User: What chemical problem does this site on the PD(D/E)XK endonuclease domain-containing protein from Mycobacteriaceae pose for a 91-residue minibinder?

Target: MISQSLGTSHIGAAGELLVQYQLLKHGIDSARLATDSGVDLVMYLPGDREAFTVQVKTKLRPVPAGGKGKPSLNWPVPVKDVQWLACVDMSRDAVWLFAIEQARKYQRQTPPLLYWYLDGAPANALREEQMAEYRLEVVAARLLANRRIGREGWPMA

Starting binder: SKKVSKKRRERLSEKALKIMDRMAEKYATEAFIESAEKAKENPDAIDSFVENWGNYLNSEIVEDEEELEALLDMNYEQLLELLLAVYEALQ

A model of the two together, with the target as the first chain:
């Protein structure tokens, strides 16, 4: 039985485009890579000509935790060398952007997962409200602010 | 389960034993056994075995958030031990 491949590949591609769109809205250009190497995007910060590798992981929507519980999201955390992880909830066009070291700080299980609840979580579990600082719009603003501050302080005589 | 060795049972928490029993009862027959046997024969297949069936436990076997949290707290060796206990229970 041959099925159409419209689901998984389209969801992944749409997630990558959404991340690029949101980065661009906040002044950060990016390029998609042609090869399937575990890096999906390269984002390019203005000013310093620095480029950072990004892997994008996309979920179509939240799911009940463990099949029956409260709404939750999860994404695999890459074990390969990549500098940033973008986690996408397609149902809300929501993107969280993590430096890989930060994602690893929160990961659970091995192979590693980011896992959190939208609200109402068991004790010691992550809630989405705790992840607000990692929303792409917040992170992008911080990245651009740090570049502006660094540039003004660096070349001063 | 009575088939699982005493030593392996002693290394598993009460919640892990419930999850093991549930998987062995529900849907851990043909495909799981084949996958486990490939992993036992070929060390290169162990990581895929743990990943695939760990994901299956997280999504299909646990019944509540407390069981899910117990699985999410496991490291690689603990998750592998649980899966081997399921295999042992099916023998």
């Amino acid at each position: 039985m041959i099925s159409q491949s419209l689901g998984t590949s389209h969801i992944g591609a749409a997630g990558e485009l959404l991340v690029q769109y949101q980065l661009l809205k906040h002044g950060i250009d990016s390029a998609r890579l042609a090869t399937d190497s575990g890096v999906d995007l390269v984002m390019y910060l203005p000013g310093d000509r620095e480029a950072f590798t990004v892997q994008v992981k996309t979920k179509l929507r939240p799911v009940p935790a463990g099949g029956k519980g409260k709404p939750s999201l999860n994404w695999p955390v890459p074990v390969k060398d990549v500098q940033w992880l973008a986690c996408v909830d397609m149902s809300r066009d929501a993107v969280w952007l993590f430096a890989i070291e930060q994602a690893r700080k929160y990961q659970r299980q091995t192979p590693p997962l980011l896992y959190w609840y939208l609200d109402g979580a068991p004790a010691n579990a992550l809630r989405e409200e705790q992840m607000a600082e990692y929303r792409l719009e917040v992170v992008a603003a911080r990245l651009l602010a740090n570049r502006r501050i660094g540039r003004e302080g660096w070349p001063m005589a | 389960s009575k088939k699982v060795s005493k030593k392996r049972r002693e290394r598993l928490s009460e919640k892990a034993l419930k999850i093991m029993d549930r998987m062995a009862e529900k849907y851990a027959t043909e495909a799981f056994i084949e996958s486990a046997e490939k992993a036992k024969e070929n060390p290169d297949a162990i990581d895929s075995f743990v990943e695939n069936w760990g994901n299956y436990l997280n999504s299909e076997i646990v019944e509540d958030e407390e069981e899910l949290e117990a699985l999410l707290d496991m490291n690689y060796e603990q998750l592998l031990e649980l899966l081997l206990a399921v295999y042992e229970a099916l023998q």

Advisor: The site mixes strands and loops, so a binder must pair with charged side chains and exposed backbone while covering tyrosine and proline rings. Every structure here is a prediction, and every binding outcome is computed from those models rather than measured.

User: The first variant changes binder glutamate 51 to serine, leucine 71 to valine and leucine 79 to methionine. What happens?

Advisor: Glu51 rests on target Pro111, Leu71 hydrogen-bonds through its backbone to target Gln109, and Leu79 leans on that glutamine. Predicted binding is much stronger, and this becomes the running best. Ser51 keeps its contact, while Val71 and Met79 only graze the target. Backbone hydrogen bonds appear from binder Asp64 and Met74 to target Gly66 and Thr110, respectively. The binder may seat better, though no single substitution can be credited.

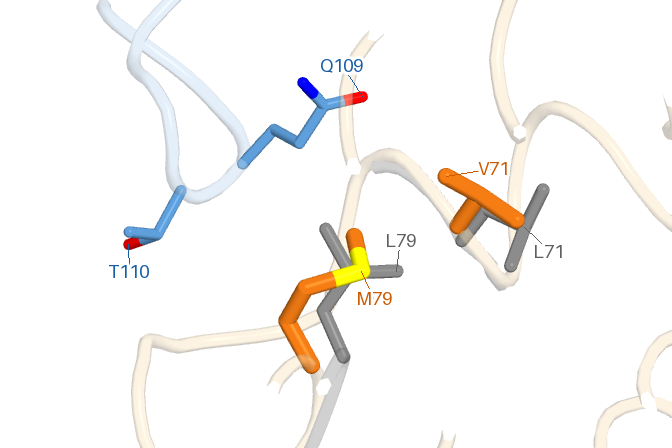
Leucine 79 to methionine and leucine 71 to valine near target Gln109 and Thr110, with old side chains gray, new ones orange and target residues blue. Dashes in these pictures mark polar contacts in a single prediction; the description keeps to bonds found in a majority of the models.

User: What about asparagine 55 to aspartate with glutamate 65 to aspartate?

Advisor: Asn55 touches target Pro111. Glu65, on helix 5, lies against target Ala65, Gly69 and Tyr117, and engages target Lys70 through a salt bridge and a hydrogen bond to its backbone. The variant is predicted to bind far worse and is dropped. No reliable pose emerges. Aspartate may be too short to reach the lysine, but the new charge at 55 could also matter.

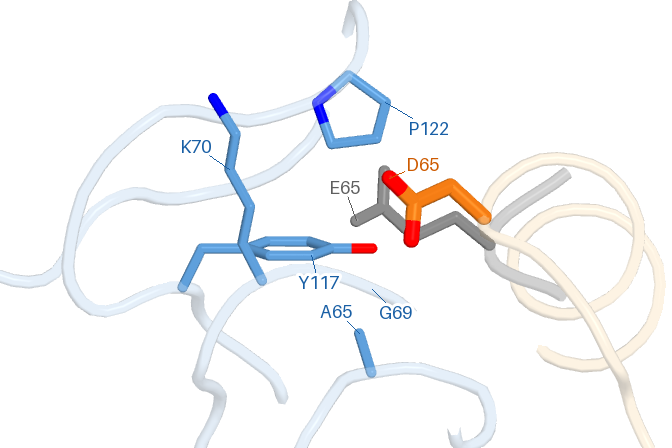
Glutamate 65 to aspartate, with target Gly69, Lys70 and Tyr117.

User: And asparagine 58 to valine, valine 62 to glutamine and glutamate 65 to tyrosine?

Advisor: Asn58 hydrogen-bonds to target Gln109, loop residue Val62 touches target Gly66, and Glu65 holds target Lys70. Predicted binding is much weaker, so the running best stands. The binder cannot be placed with confidence. Losing two polar anchors at once is a plausible cause.

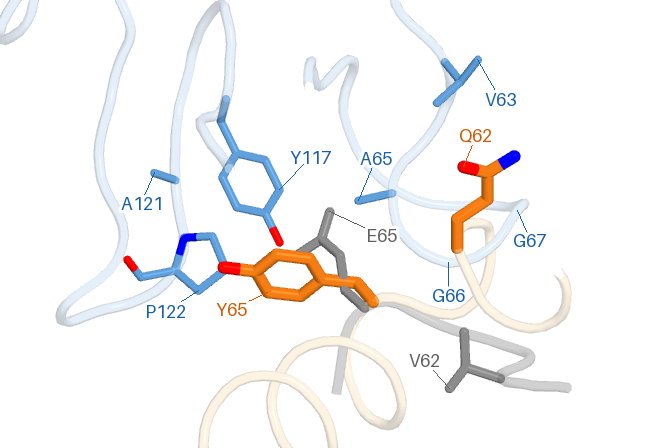
Glutamate 65 to tyrosine and valine 62 to glutamine, overlaid on the earlier pose near target Gly66 and Tyr117.

User: How does glutamate 65 to tryptophan fare alongside aspartate 73 to asparagine?

Advisor: These helix 5 acids form salt bridges, Glu65 with target Lys70 and Asp73 with target Arg108. The pair is predicted to diminish binding sharply and is discarded. The complex is too uncertain to read, but removing two negative charges opposite basic residues probably costs attraction, and tryptophan may not fit.

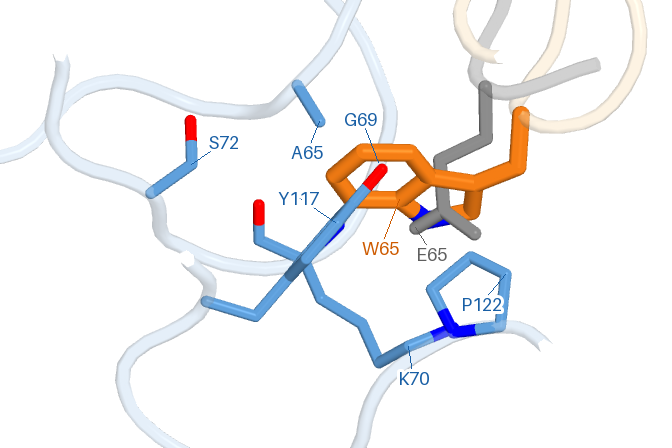
Glutamate 65 to tryptophan, overlaid on the earlier pose near target Lys70 and Tyr117.

User: What does glutamate 63 to isoleucine do alone?

Advisor: Glu63 sits in a binder loop, just brushing target Gly66 and Lys68. Predicted binding is far weaker, with no dependable pose, and glutamate stays. Such light contacts do not explain the loss. Longer-range attraction to the lysine or the loop's shape might be involved.

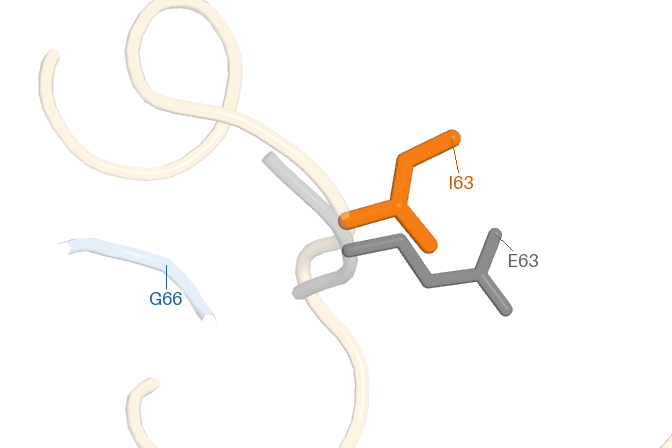
Glutamate 63 to isoleucine beside target Gly66.

User: Next is asparagine 55 to aspartate, valine 62 to isoleucine and glutamate 69 to tyrosine. What follows?

Advisor: Asn55 meets target Pro111, and Val62 meets target Gly66. Glu69, on helix 5, forms a salt bridge with target Arg108, hydrogen-bonds to target Tyr117 and rests on target Pro122. This variant is predicted to bind much worse and is set aside. Its placement is unresolved. The lost salt bridge is a reasonable suspect, though three substitutions cloud the cause.

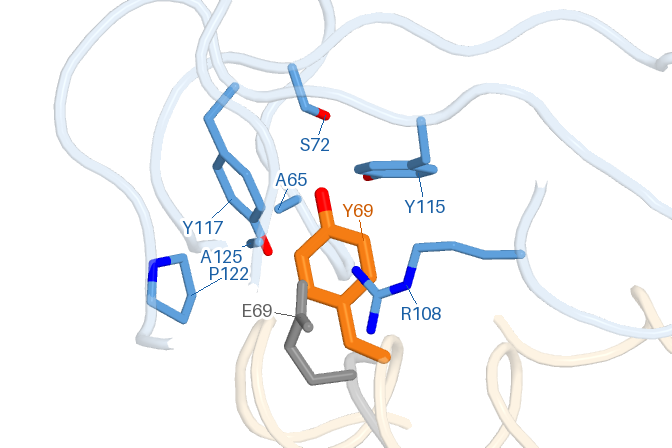
Glutamate 69 to tyrosine, overlaid on the earlier pose near target Arg108, Tyr117 and Pro122.

User: What about valine 71 to leucine with leucine 90 to asparagine?

Advisor: Val71 grazes target Gln109, while Leu90, on helix 6, has no consistent target contact. Predicted binding is weaker, and neither substitution is kept. Leu71 still only grazes the glutamine and Asn90 finds no steady partner, so the contacts offer no explanation. The binder's own packing may suffer.

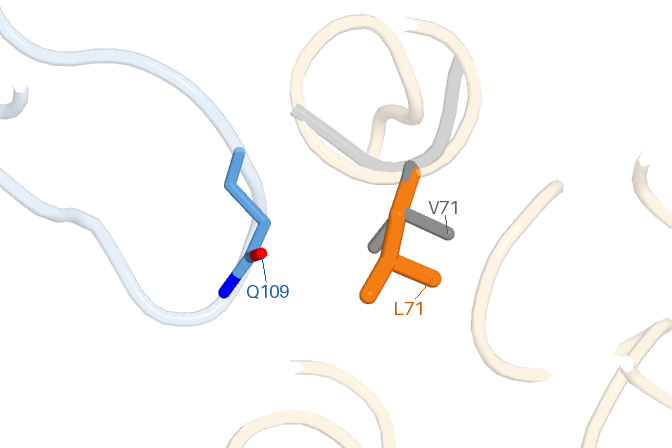
Valine 71 to leucine beside target Gln109.

User: And leucine 72 to phenylalanine?

Advisor: Leu72, on helix 5, nestles among target Arg108, Gln109 and Tyr115, sharing a backbone hydrogen bond with the glutamine. The substitution is predicted to diminish binding greatly, so leucine remains. No trustworthy pose results. The rigid, larger ring probably exceeds the available space.

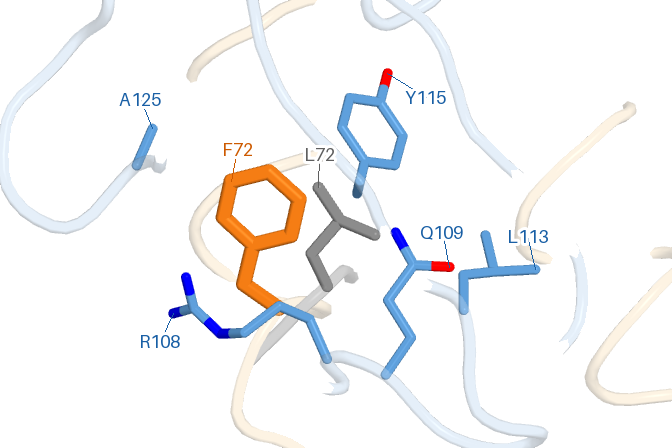
Leucine 72 to phenylalanine among target Arg108, Gln109 and Tyr115.

User: How does tyrosine 76 to glutamine turn out?

Advisor: Tyr76, on helix 6, lies against target Thr110 and hydrogen-bonds to it through the binder backbone. The variant is predicted to bind worse and is not adopted. Gln76 retains both interactions, and binder Val50 gains contact with that threonine, so the reason is unclear. The aromatic ring may provide a broader, firmer surface.

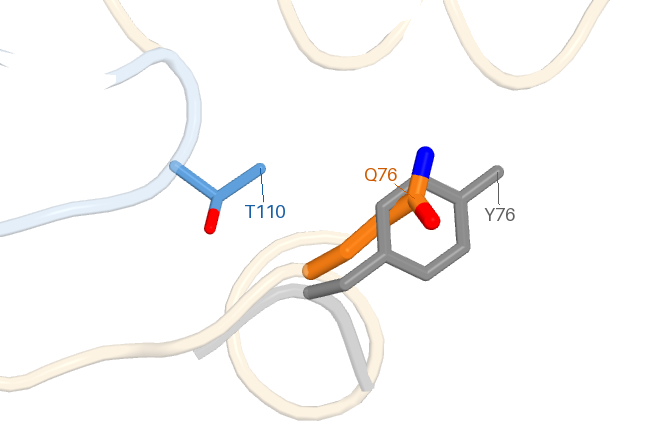
Tyrosine 76 to glutamine beside target Thr110.

User: What does valine 50 to isoleucine do?

Advisor: Val50, on helix 4, only skims target Thr110 and Pro111. The substitution is predicted to boost binding and joins the running best. Ile50 now presses against both residues, and binder Met79 also settles onto the threonine. The extra carbon seems to close a small gap.

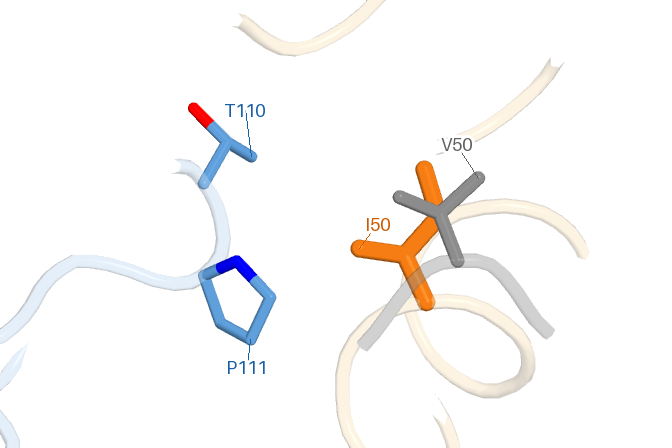
Valine 50 to isoleucine beside target Thr110 and Pro111.

User: What about glutamate 69 to tyrosine by itself?

Advisor: Glu69 still engages target Arg108, Tyr117 and Pro122. Predicted binding is far weaker, so glutamate is retained. With no credible pose, new contacts are unknown, but this substitution alone suffices for a large loss. A bulky neutral ring presumably cannot replace the carboxylate facing the arginine.

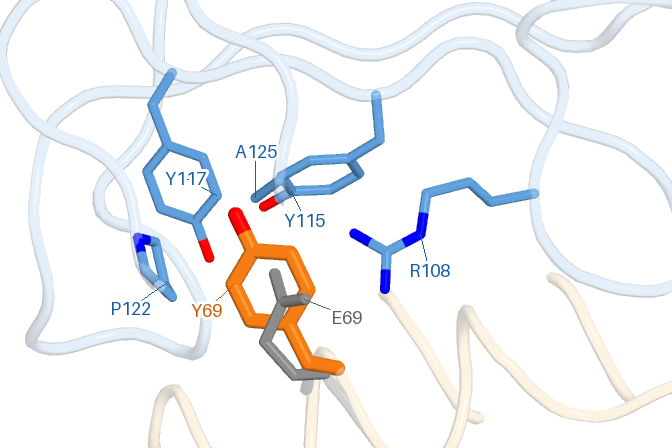
Glutamate 69 to tyrosine, overlaid on the earlier pose near target Arg108, Tyr115 and Tyr117.

User: And asparagine 58 to glutamine with leucine 68 to valine?

Advisor: Asn58, on helix 4, hydrogen-bonds to target Gln109, while Leu68, on helix 5, covers target strand residues Ala65 and Tyr115. Predicted binding is stronger, and both substitutions carry forward. Each new residue keeps its predecessor's partners. Binder Val71 gains packing against target Gln109, and binder Asn55 trades a hydrogen bond to that glutamine for contact with target Pro111. Binder Ile50 leaves that proline, and binder Glu65 leaves target Ala65. A subtle reseating may be responsible, driven by either substitution or both.

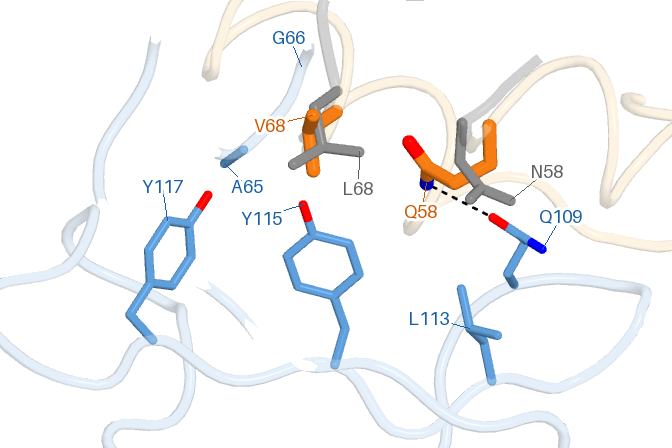
Leucine 68 to valine and asparagine 58 to glutamine, with target Ala65, Gln109 and Tyr115.

User: What comes of glutamate 63 to serine, valine 68 to tryptophan and methionine 79 to phenylalanine?

Advisor: Glu63 brushes target Gly66 and Lys68, Val68 covers target Ala65 and Tyr115, and Met79 touches target Thr110. The variant is predicted to bind far worse, leaving the running best unchanged. It has no convincing pose. The larger rings may crowd the interface, and replacing Glu63 may again be costly.

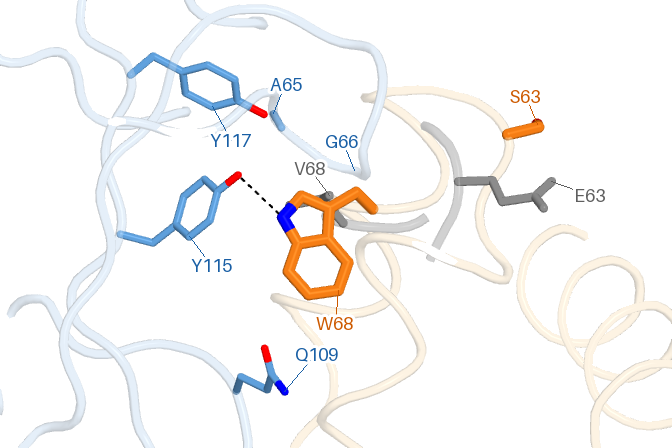
Valine 68 to tryptophan and glutamate 63 to serine, overlaid on the earlier pose near target Ala65, Gly66 and Tyr115.

User: How about glutamate 65 to aspartate with valine 68 to leucine?

Advisor: Glu65 now contacts target Gly69, Tyr117 and Pro122 and hydrogen-bonds to the backbone of target Lys70. Val68 sits on target Ala65 and Tyr115. Predicted binding is much weaker, the pose is uncertain, and the pair is dropped. Since earlier designs accommodate Leu68, the shortened acid is the likelier cause, although it is not isolated.

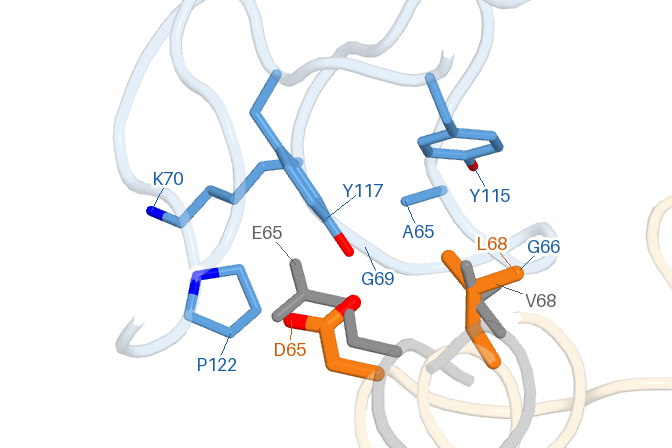
Glutamate 65 to aspartate and valine 68 to leucine, with target Lys70, Tyr115 and Tyr117.

User: And leucine 72 to isoleucine?

Advisor: Leu72 still sits among target Arg108, Gln109 and Tyr115. The swap is predicted to diminish binding greatly and is rejected. Ile72 keeps those partners and the backbone hydrogen bond. Binder Gln58 and Glu63 gain contacts with target Gln109 and Lys68, but binder Ile50, Asn55 and Glu65 lose packing on target Thr110, Pro111 and Gly69, respectively. Branching nearer the backbone may shift how the binder sits.

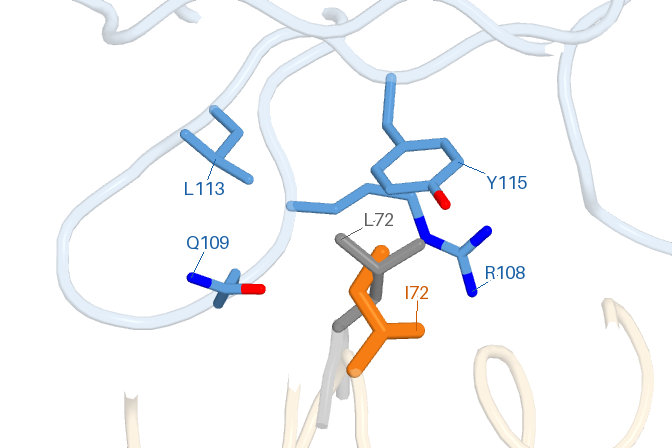
Leucine 72 to isoleucine among target Arg108, Gln109 and Tyr115.

User: Which design is best overall, and what does this target want?

Advisor: The best design is: SKKVSKKRRERLSEKALKIMDRMAEKYATEAFIESAEKAKENPDAIDSFISNWGNYLQSEIVEDEEEVEAVLDMNYEQMLELLLAVYEALQ

It carries Ile50, Ser51, Gln58, Val68, Val71 and Met79, has a confidently modelled interface, and is predicted to bind far better than the start.

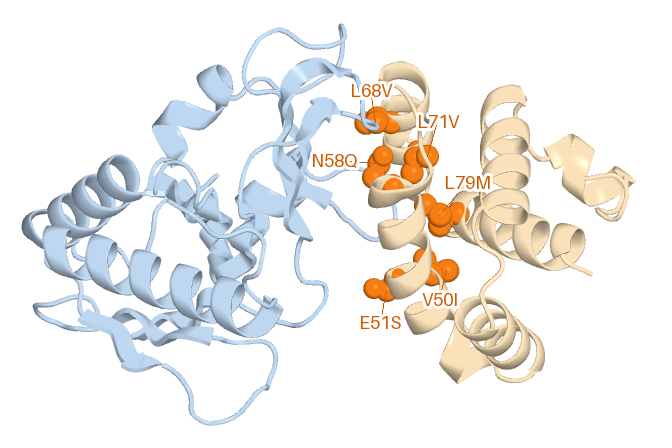
The final complex, with the target pale blue, the binder pale orange and side chains that differ from the start as orange spheres.

The predictions favor an acidic helix 5, with Glu65 reaching the backbone of target Lys70, and Glu69 and Asp73 pairing with target Arg108. Against target Tyr115, they favor leucine at binder position 72 and a modest aliphatic residue at 68. Along the target's Gln109 to Pro111 loop, they favor an amide at binder position 58 and packing from Ile50, Tyr76 and Met79.

They disfavor phenylalanine or isoleucine at binder position 72, tyrosine at 69, glutamine at 76 and isoleucine in place of Glu63. Replacing Glu65 or putting tryptophan at 68 also looks risky, though that evidence comes only from combined substitutions.